# Fitting a minibinder to the flagellar chaperone FliS

A lone tryptophan sat among the helices of this binding site on FliS, a flagellar secretion chaperone. The starting binder was a helical miniprotein of 67 residues.

Target sequence: MTNTASNEYLKNAVMTATPEQLQLMLYDGAIRFAQQGKEHLVARDFENACEKLLKAQRILSQMKIGLRSEVNPEICDQLSRLYEFIYWRLVEANTRHDPAIIDEALQILHHQRETWRLLMEKVRREVPAVEAAPAAADSSSERVPLSVEC

Starting binder: MSREGAIALAKRLSGALRELGPDDIDEIIPDEDELKIIALREIPGLSEEELREVREFFEEERRRRRQ

In silico complex, binder last:
Amino acid sequence: MTNTASNEYLKNAVMTATPEQLQLMLYDGAIRFAQQGKEHLVARDFENACEKLLKAQRILSQMKIGLRSEVNPEICDQLSRLYEFIYWRLVEANTRHDPAIIDEALQILHHQRETWRLLMEKVRREVPAVEAAPAAADSSSERVPLSVEC
Amino acid sequence: MSREGAIALAKRLSGALRELGPDDIDEIIPDEDELKIIALREIPGLSEEELREVREFFEEERRRRRQ
Repeated sequence: MTNTASNEYLKNAVMTATPEQLQLMLYDGAIRFAQQGKEHLVARDFENACEKLLKAQRILSQMKIGLRSEVNPEICDQLSRLYEFIYWRLVEANTRHDPAIIDEALQILHHQRETWRLLMEKVRREVPAVEAAPAAADSSSERVPLSVEC
Repeated sequence: MSREGAIALAKRLSGALRELGPDDIDEIIPDEDELKIIALREIPGLSEEELREVREFFEEERRRRRQ
């Protein structure tokens, strides 16, 4: 009923977000899907658990594949190894139907999210308020190609 | 890698990331268009065809700006 309006809001939020905000949104998405997968495993709802855990895994693999390693290859390797750890813990939790394994993945995801949140706050403090002014926000509402969908 | 090893890696990585400036961080994470595609993919009801349309839109916009 209101799902189409909610989806348009989410599309606009994504299309207007800064790269830093987008990165935080991806961590939040991975955490949400992993938590939902855990809840489904506890309930023995293995089909829905698998669905949610696969969504979390997809976010992690896409963040890993998209890493750009030309300037800071060692940091990118460390990020990649961490994303792989989380990914494979989620796979193992689903395979063994063991929600406790998801807690290992969640611990790392929450740590990374907090790291990213603090980085966002540091960046904001280092940018003068005038430079952080809203010029980019005006262009962010220009168009969403998905407005045609039903 | 062990759970303890992953926690130690996460802590070392946090320290390394906090030493970077904003421009250095933007050179590590996926570019803005790719991040948007990743995020859009998780919105319920979006199809792979719709995501291809968004990706093509991004590519066309990049070409237009270079011309």

That tryptophan, target W116, met binder I25 and I29, while binder helices 1 and 3 covered other parts of the site. Every structure and outcome here came from computation, with no affinity measured. Each trial was made from and compared with the baseline, the best design at that point.

## Helix 3 and the loop leading into it

Trial 1 combined I38L and L40F in helix 3, where I38 lay against target L26 and Q62, and L40 against target K11 and V14. The variant ranked far worse. Both residues kept their partners and F40 added target M15, but binder I43 and P44 lost target N7. The altered shapes may have shifted the end of the helix.

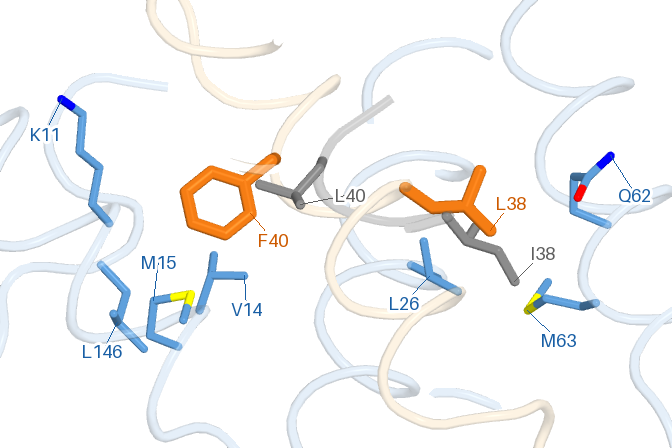
L40F and I38L near target K11, V14, M15, L26 and Q62, with old side chains gray, new ones orange and target residues blue. Each close-up shows one of several predicted models, with close polar atoms joined by dashes; only those that persist from model to model count as bonds in the text.

Trial 2 paired D31W, at a loop residue that grazed target R68, with L35Y, at a helix 3 leucine resting on target P19 and L22. The edits were predicted to impair binding severely. No reliable pose emerged, so crowding by the aromatic rings was only a guess.

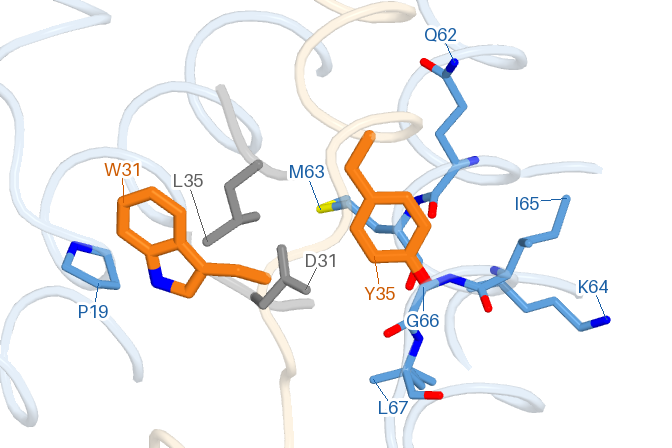
L35Y and D31W, laid onto the earlier design's pose, near target P19, Q62 and G66.

## Helices 1 and 2

Trial 3 made S14R in helix 1 and D26N in helix 2. S14 had hydrogen-bonded to target T115, while D26 had a backbone hydrogen bond to target R68 and sat near the like-charged target E20. This design ranked better and became the baseline. R14 hydrogen-bonded to target H111 and T115 and lay along both and L118, while the N26 side chain had no steady partner. Arginine's reach, relief of charge repulsion, or both could have helped.

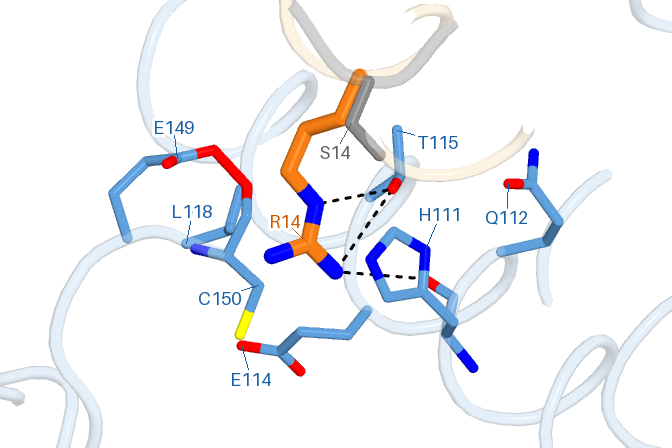
S14R beside target H111, T115 and L118.

Trial 4 tried K11R and A16L in helix 1, where K11 brushed target H111 and A16 touched target I75. The ranking hardly moved, and the baseline stayed. Both positions kept the same partners, suggesting that the larger side chains found little more to grip.

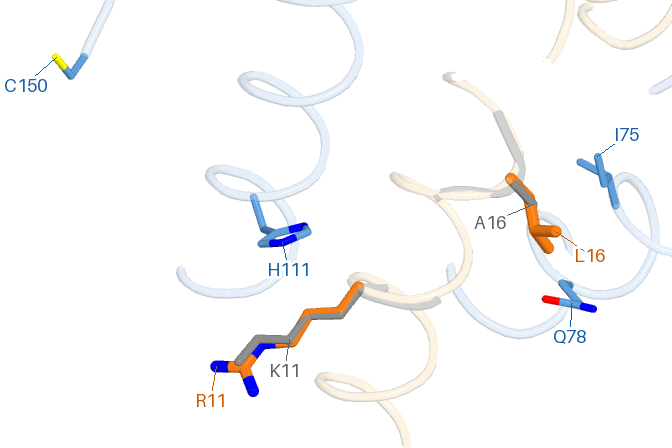
A16L and K11R near target I75, Q78 and H111.

## Helix 3 and its flanking loops

Trial 5 introduced K36W and E42Q in helix 3. K36 had lain across target V14, M15 and L22 and hydrogen-bonded to the M15 backbone, while E42 touched target I59 and formed a salt bridge with R58. The result was expected to be a much weaker binder. W36 retained only L22, and Q42 touched target G29 instead. Losing the hydrogen bond or the salt bridge could each have been costly.

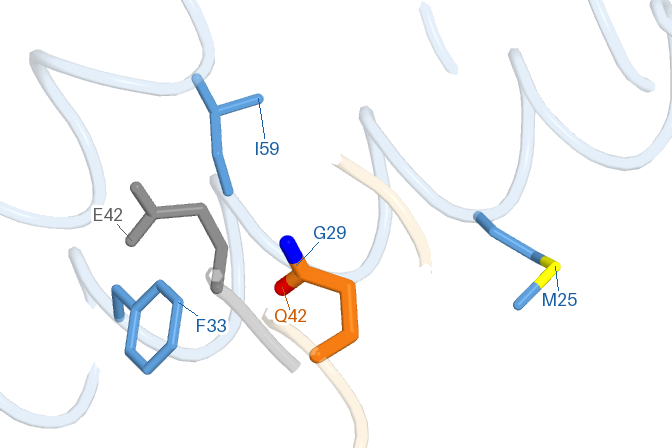
E42Q near target G29, F33 and I59, with the old binder laid onto the new pose.

Trial 6 joined E19Q, at a helix 1 residue just reaching target K122, with I38K, at the isoleucine on target L26 and Q62. It underperformed badly in silico. The complex could not be modelled confidently, though a charge beside the nonpolar L26 was a plausible liability.

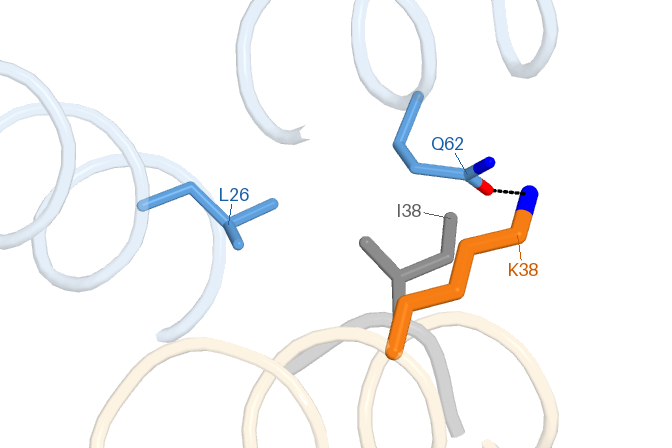
I38K beside target L26 and Q62.

In trial 7, I29H replaced the loop isoleucine on target W116, and K36W again replaced the lysine spanning target V14, M15 and L22. The pair was expected to reduce affinity sharply. There was no dependable pose to interpret. K36W was a suspect after trial 5, but the more polar histidine might also have suited W116 poorly.

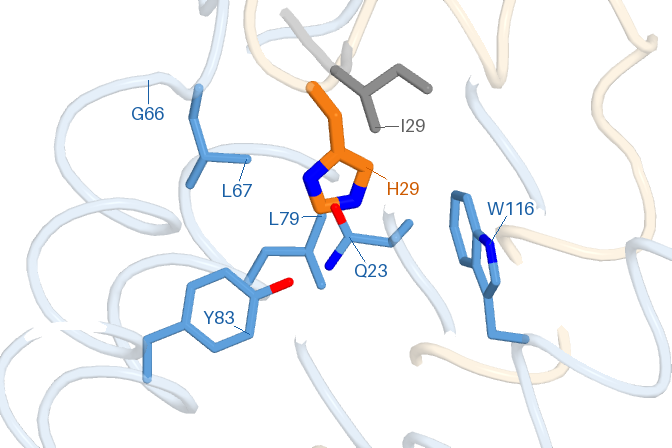
I29H near target Q23, L67 and W116.

Trial 8 made A39V, at a helix 3 alanine touching only target V14, and L46Y, at a loop leucine on target K11. The variant outperformed the baseline in silico, and both edits were carried forward. V39 reached target L22, M25 and L26 as well as V14, Y46 stayed on K11, and binder R41 gained a hydrogen bond to target Q62. Valine probably filled spare hydrophobic space, although no variant separated the edits.

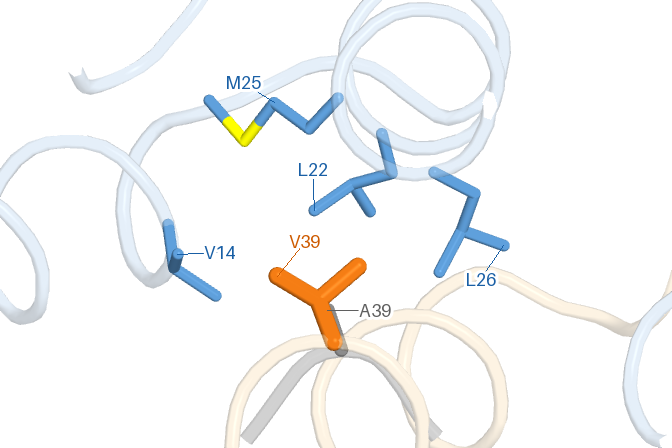
A39V among target V14, L22, M25 and L26.

## Helix 1 and the middle of helix 3

Trial 9 tested A6R, at a helix 1 alanine against target F85, with E50K, at a helix 4 residue lacking a steady partner. This one ranked far worse. R6 still touched F85, but binder M1 lost it, and K50 remained unengaged. A long, charged side chain may have crowded that nonpolar patch.

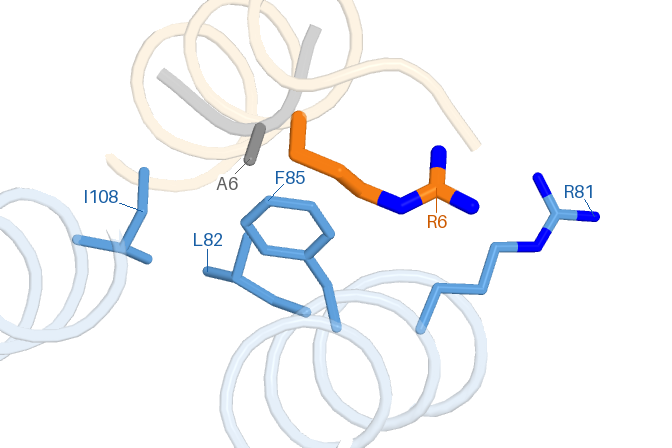
A6R near target R81, L82, F85 and I108.

Trial 10 put I7R and A10S into helix 1. I7 had rested on target Q107 and I108, and A10 on target L82 and H111. Predicted binding was essentially unchanged, so neither edit was kept. R7 held the same partners, while S10 kept L82 and hydrogen-bonded to target H111 and Q112. Those bonds may only have repaid the cost of taking a hydroxyl out of water.

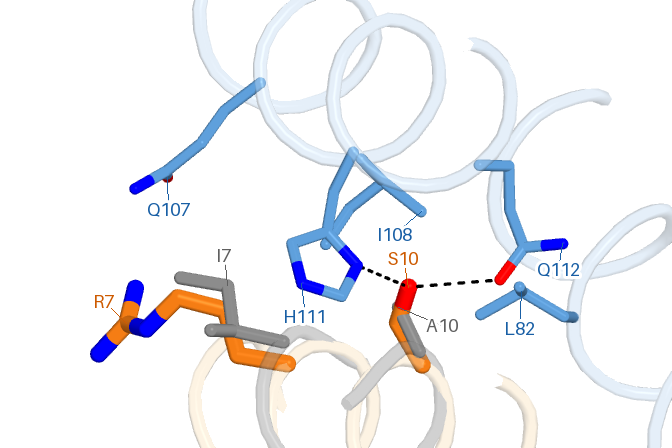
A10S and I7R beside target L82, Q107, I108, H111 and Q112.

Trial 11 combined I38R and I43V in helix 3, where I38 met target L26 and Q62, and I43 met target G29. A much weaker binder was predicted. R38 hydrogen-bonded to Q62 but left L26, and V43 only skimmed target M25 and F33. The polar bonds apparently could not replace the lost packing.

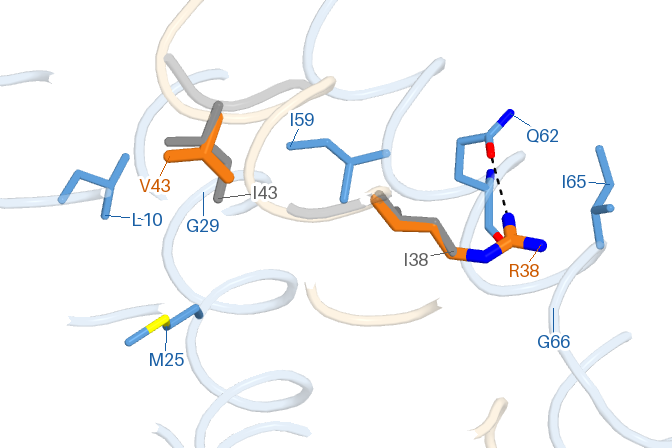
I43V and I38R near target M25, G29 and Q62.

Trial 12 brought I7R and I38R together, replacing the isoleucine on target Q107 and I108 and the one on target L26 and Q62. It underperformed heavily in silico. R7 kept only I108, and R38 again traded L26 for hydrogen bonding to Q62, which binder R41 lost. Since I7R had been tolerated in trial 10, I38R was the likelier cause.

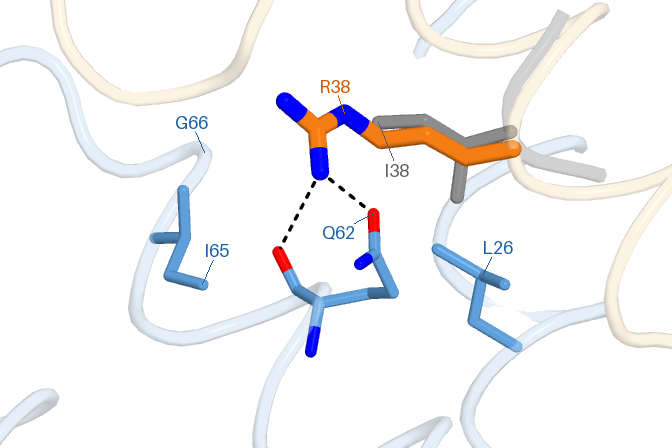
I38R near target L26, Q62, I65 and G66.

Trial 13 made A6W, at the alanine on target F85, and K36F, at the lysine bonded to the target M15 backbone. These edits were predicted to impair binding greatly. With no trustworthy pose, contacts offered no explanation, but excess bulk at position 6 and a lost hydrogen-bond donor at 36 both fit earlier trials.

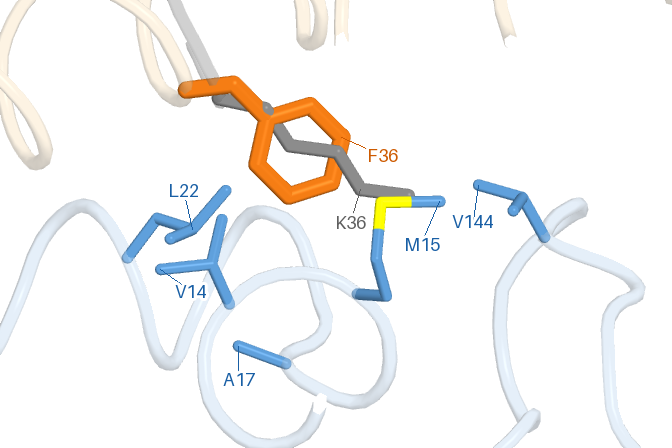
K36F near target V14, M15, A17 and L22.

Trial 14 applied R3M and R12A to helix 1, where R3 touched target E104 and R12 sat near the like-charged target R81. It ranked about level and was not adopted. M3 spread across target F85, E104, Q107 and I108, and A12 had no steady contact. Binder I7 lost Q107 and I108, so packing seemed largely to have been redistributed.

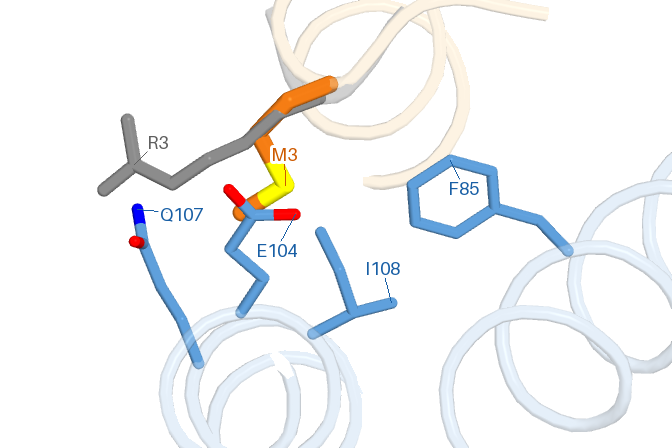
R3M beside target F85, E104, Q107 and I108.

Trial 15 paired L9P, at a helix 1 leucine on target Q78 and L82, with K36Q, at the lysine on target V14, M15 and L22. Expected affinity fell steeply. P9 made no lasting contact, while Q36 kept V14 and L22 but moved its hydrogen bond from the M15 backbone to that of V14. Proline may have disrupted the helix, and losing M15 may also have mattered.

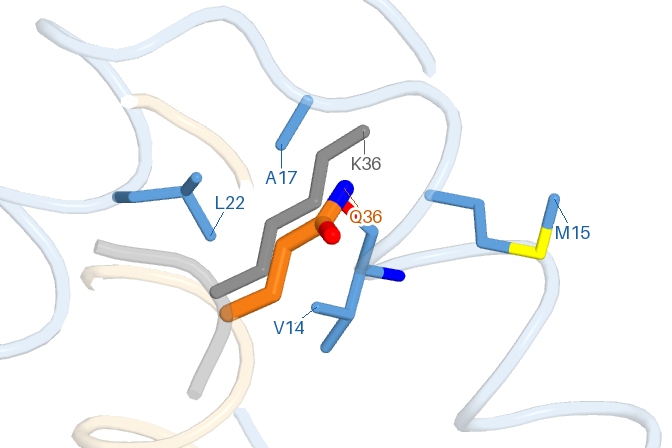
K36Q beside target V14, M15, A17 and L22.

Trial 16 made R14S and A16R in helix 1, where R14 engaged target H111, T115 and L118, and A16 touched target I75. The ranking was much the same, leaving the baseline in place. S14 kept only a hydrogen bond to T115, while R16 added a salt bridge to target E74 and a hydrogen bond to Q78. The gain and loss plausibly cancelled.

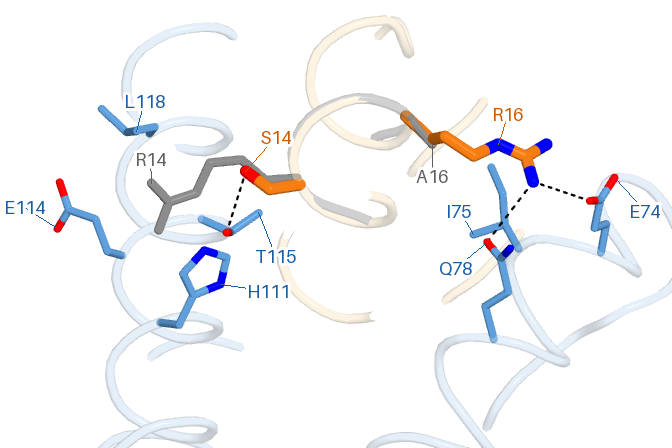
R14S and A16R near target E74, I75, Q78, H111, T115 and L118.

## The whole interface

The best design came from trial 8 and carried S14R, D26N, A39V and L46Y. It ranked far better than the start, with a confidently predicted interface.

Final binder: MSREGAIALAKRLRGALRELGPDDINEIIPDEDELKIIVLREIPGYSEEELREVREFFEEERRRRRQ

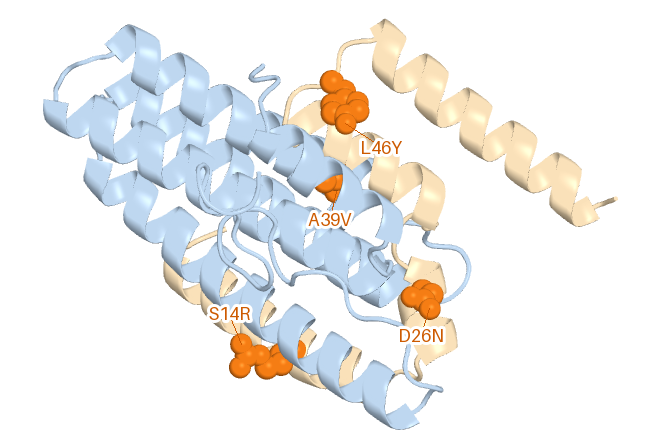
The final complex, with the target pale blue, the binder pale orange and side chains that differ from the start as orange spheres.

Along binder helix 3, the predictions favored aliphatic residues: L35, I38 and V39 against target V14, L22, M25 and L26, and I43 over target G29. They also favored keeping binder K36 bonded to the target M15 backbone and binder E42 paired with target R58. Binder I25 and I29 supplied nonpolar cover for target W116.

In helix 1, the favored pattern was a small A6 against target F85, leucines at 9 and 13 against target L82, and an arginine reaching polar partners, as R14 did with target H111 and T115. Binder positions 3, 7, 10, 11, 12 and 16 tolerated the substitutions tried in at least one pairing.

Because edits came in pairs, individual blame remained uncertain. The predictions argued most consistently against replacing binder K36 or I38, even with leucine at 38, and against bulk at position 6. Proline within helix 1 and aromatics at 31, 35 or 40 were disfavored on thinner evidence.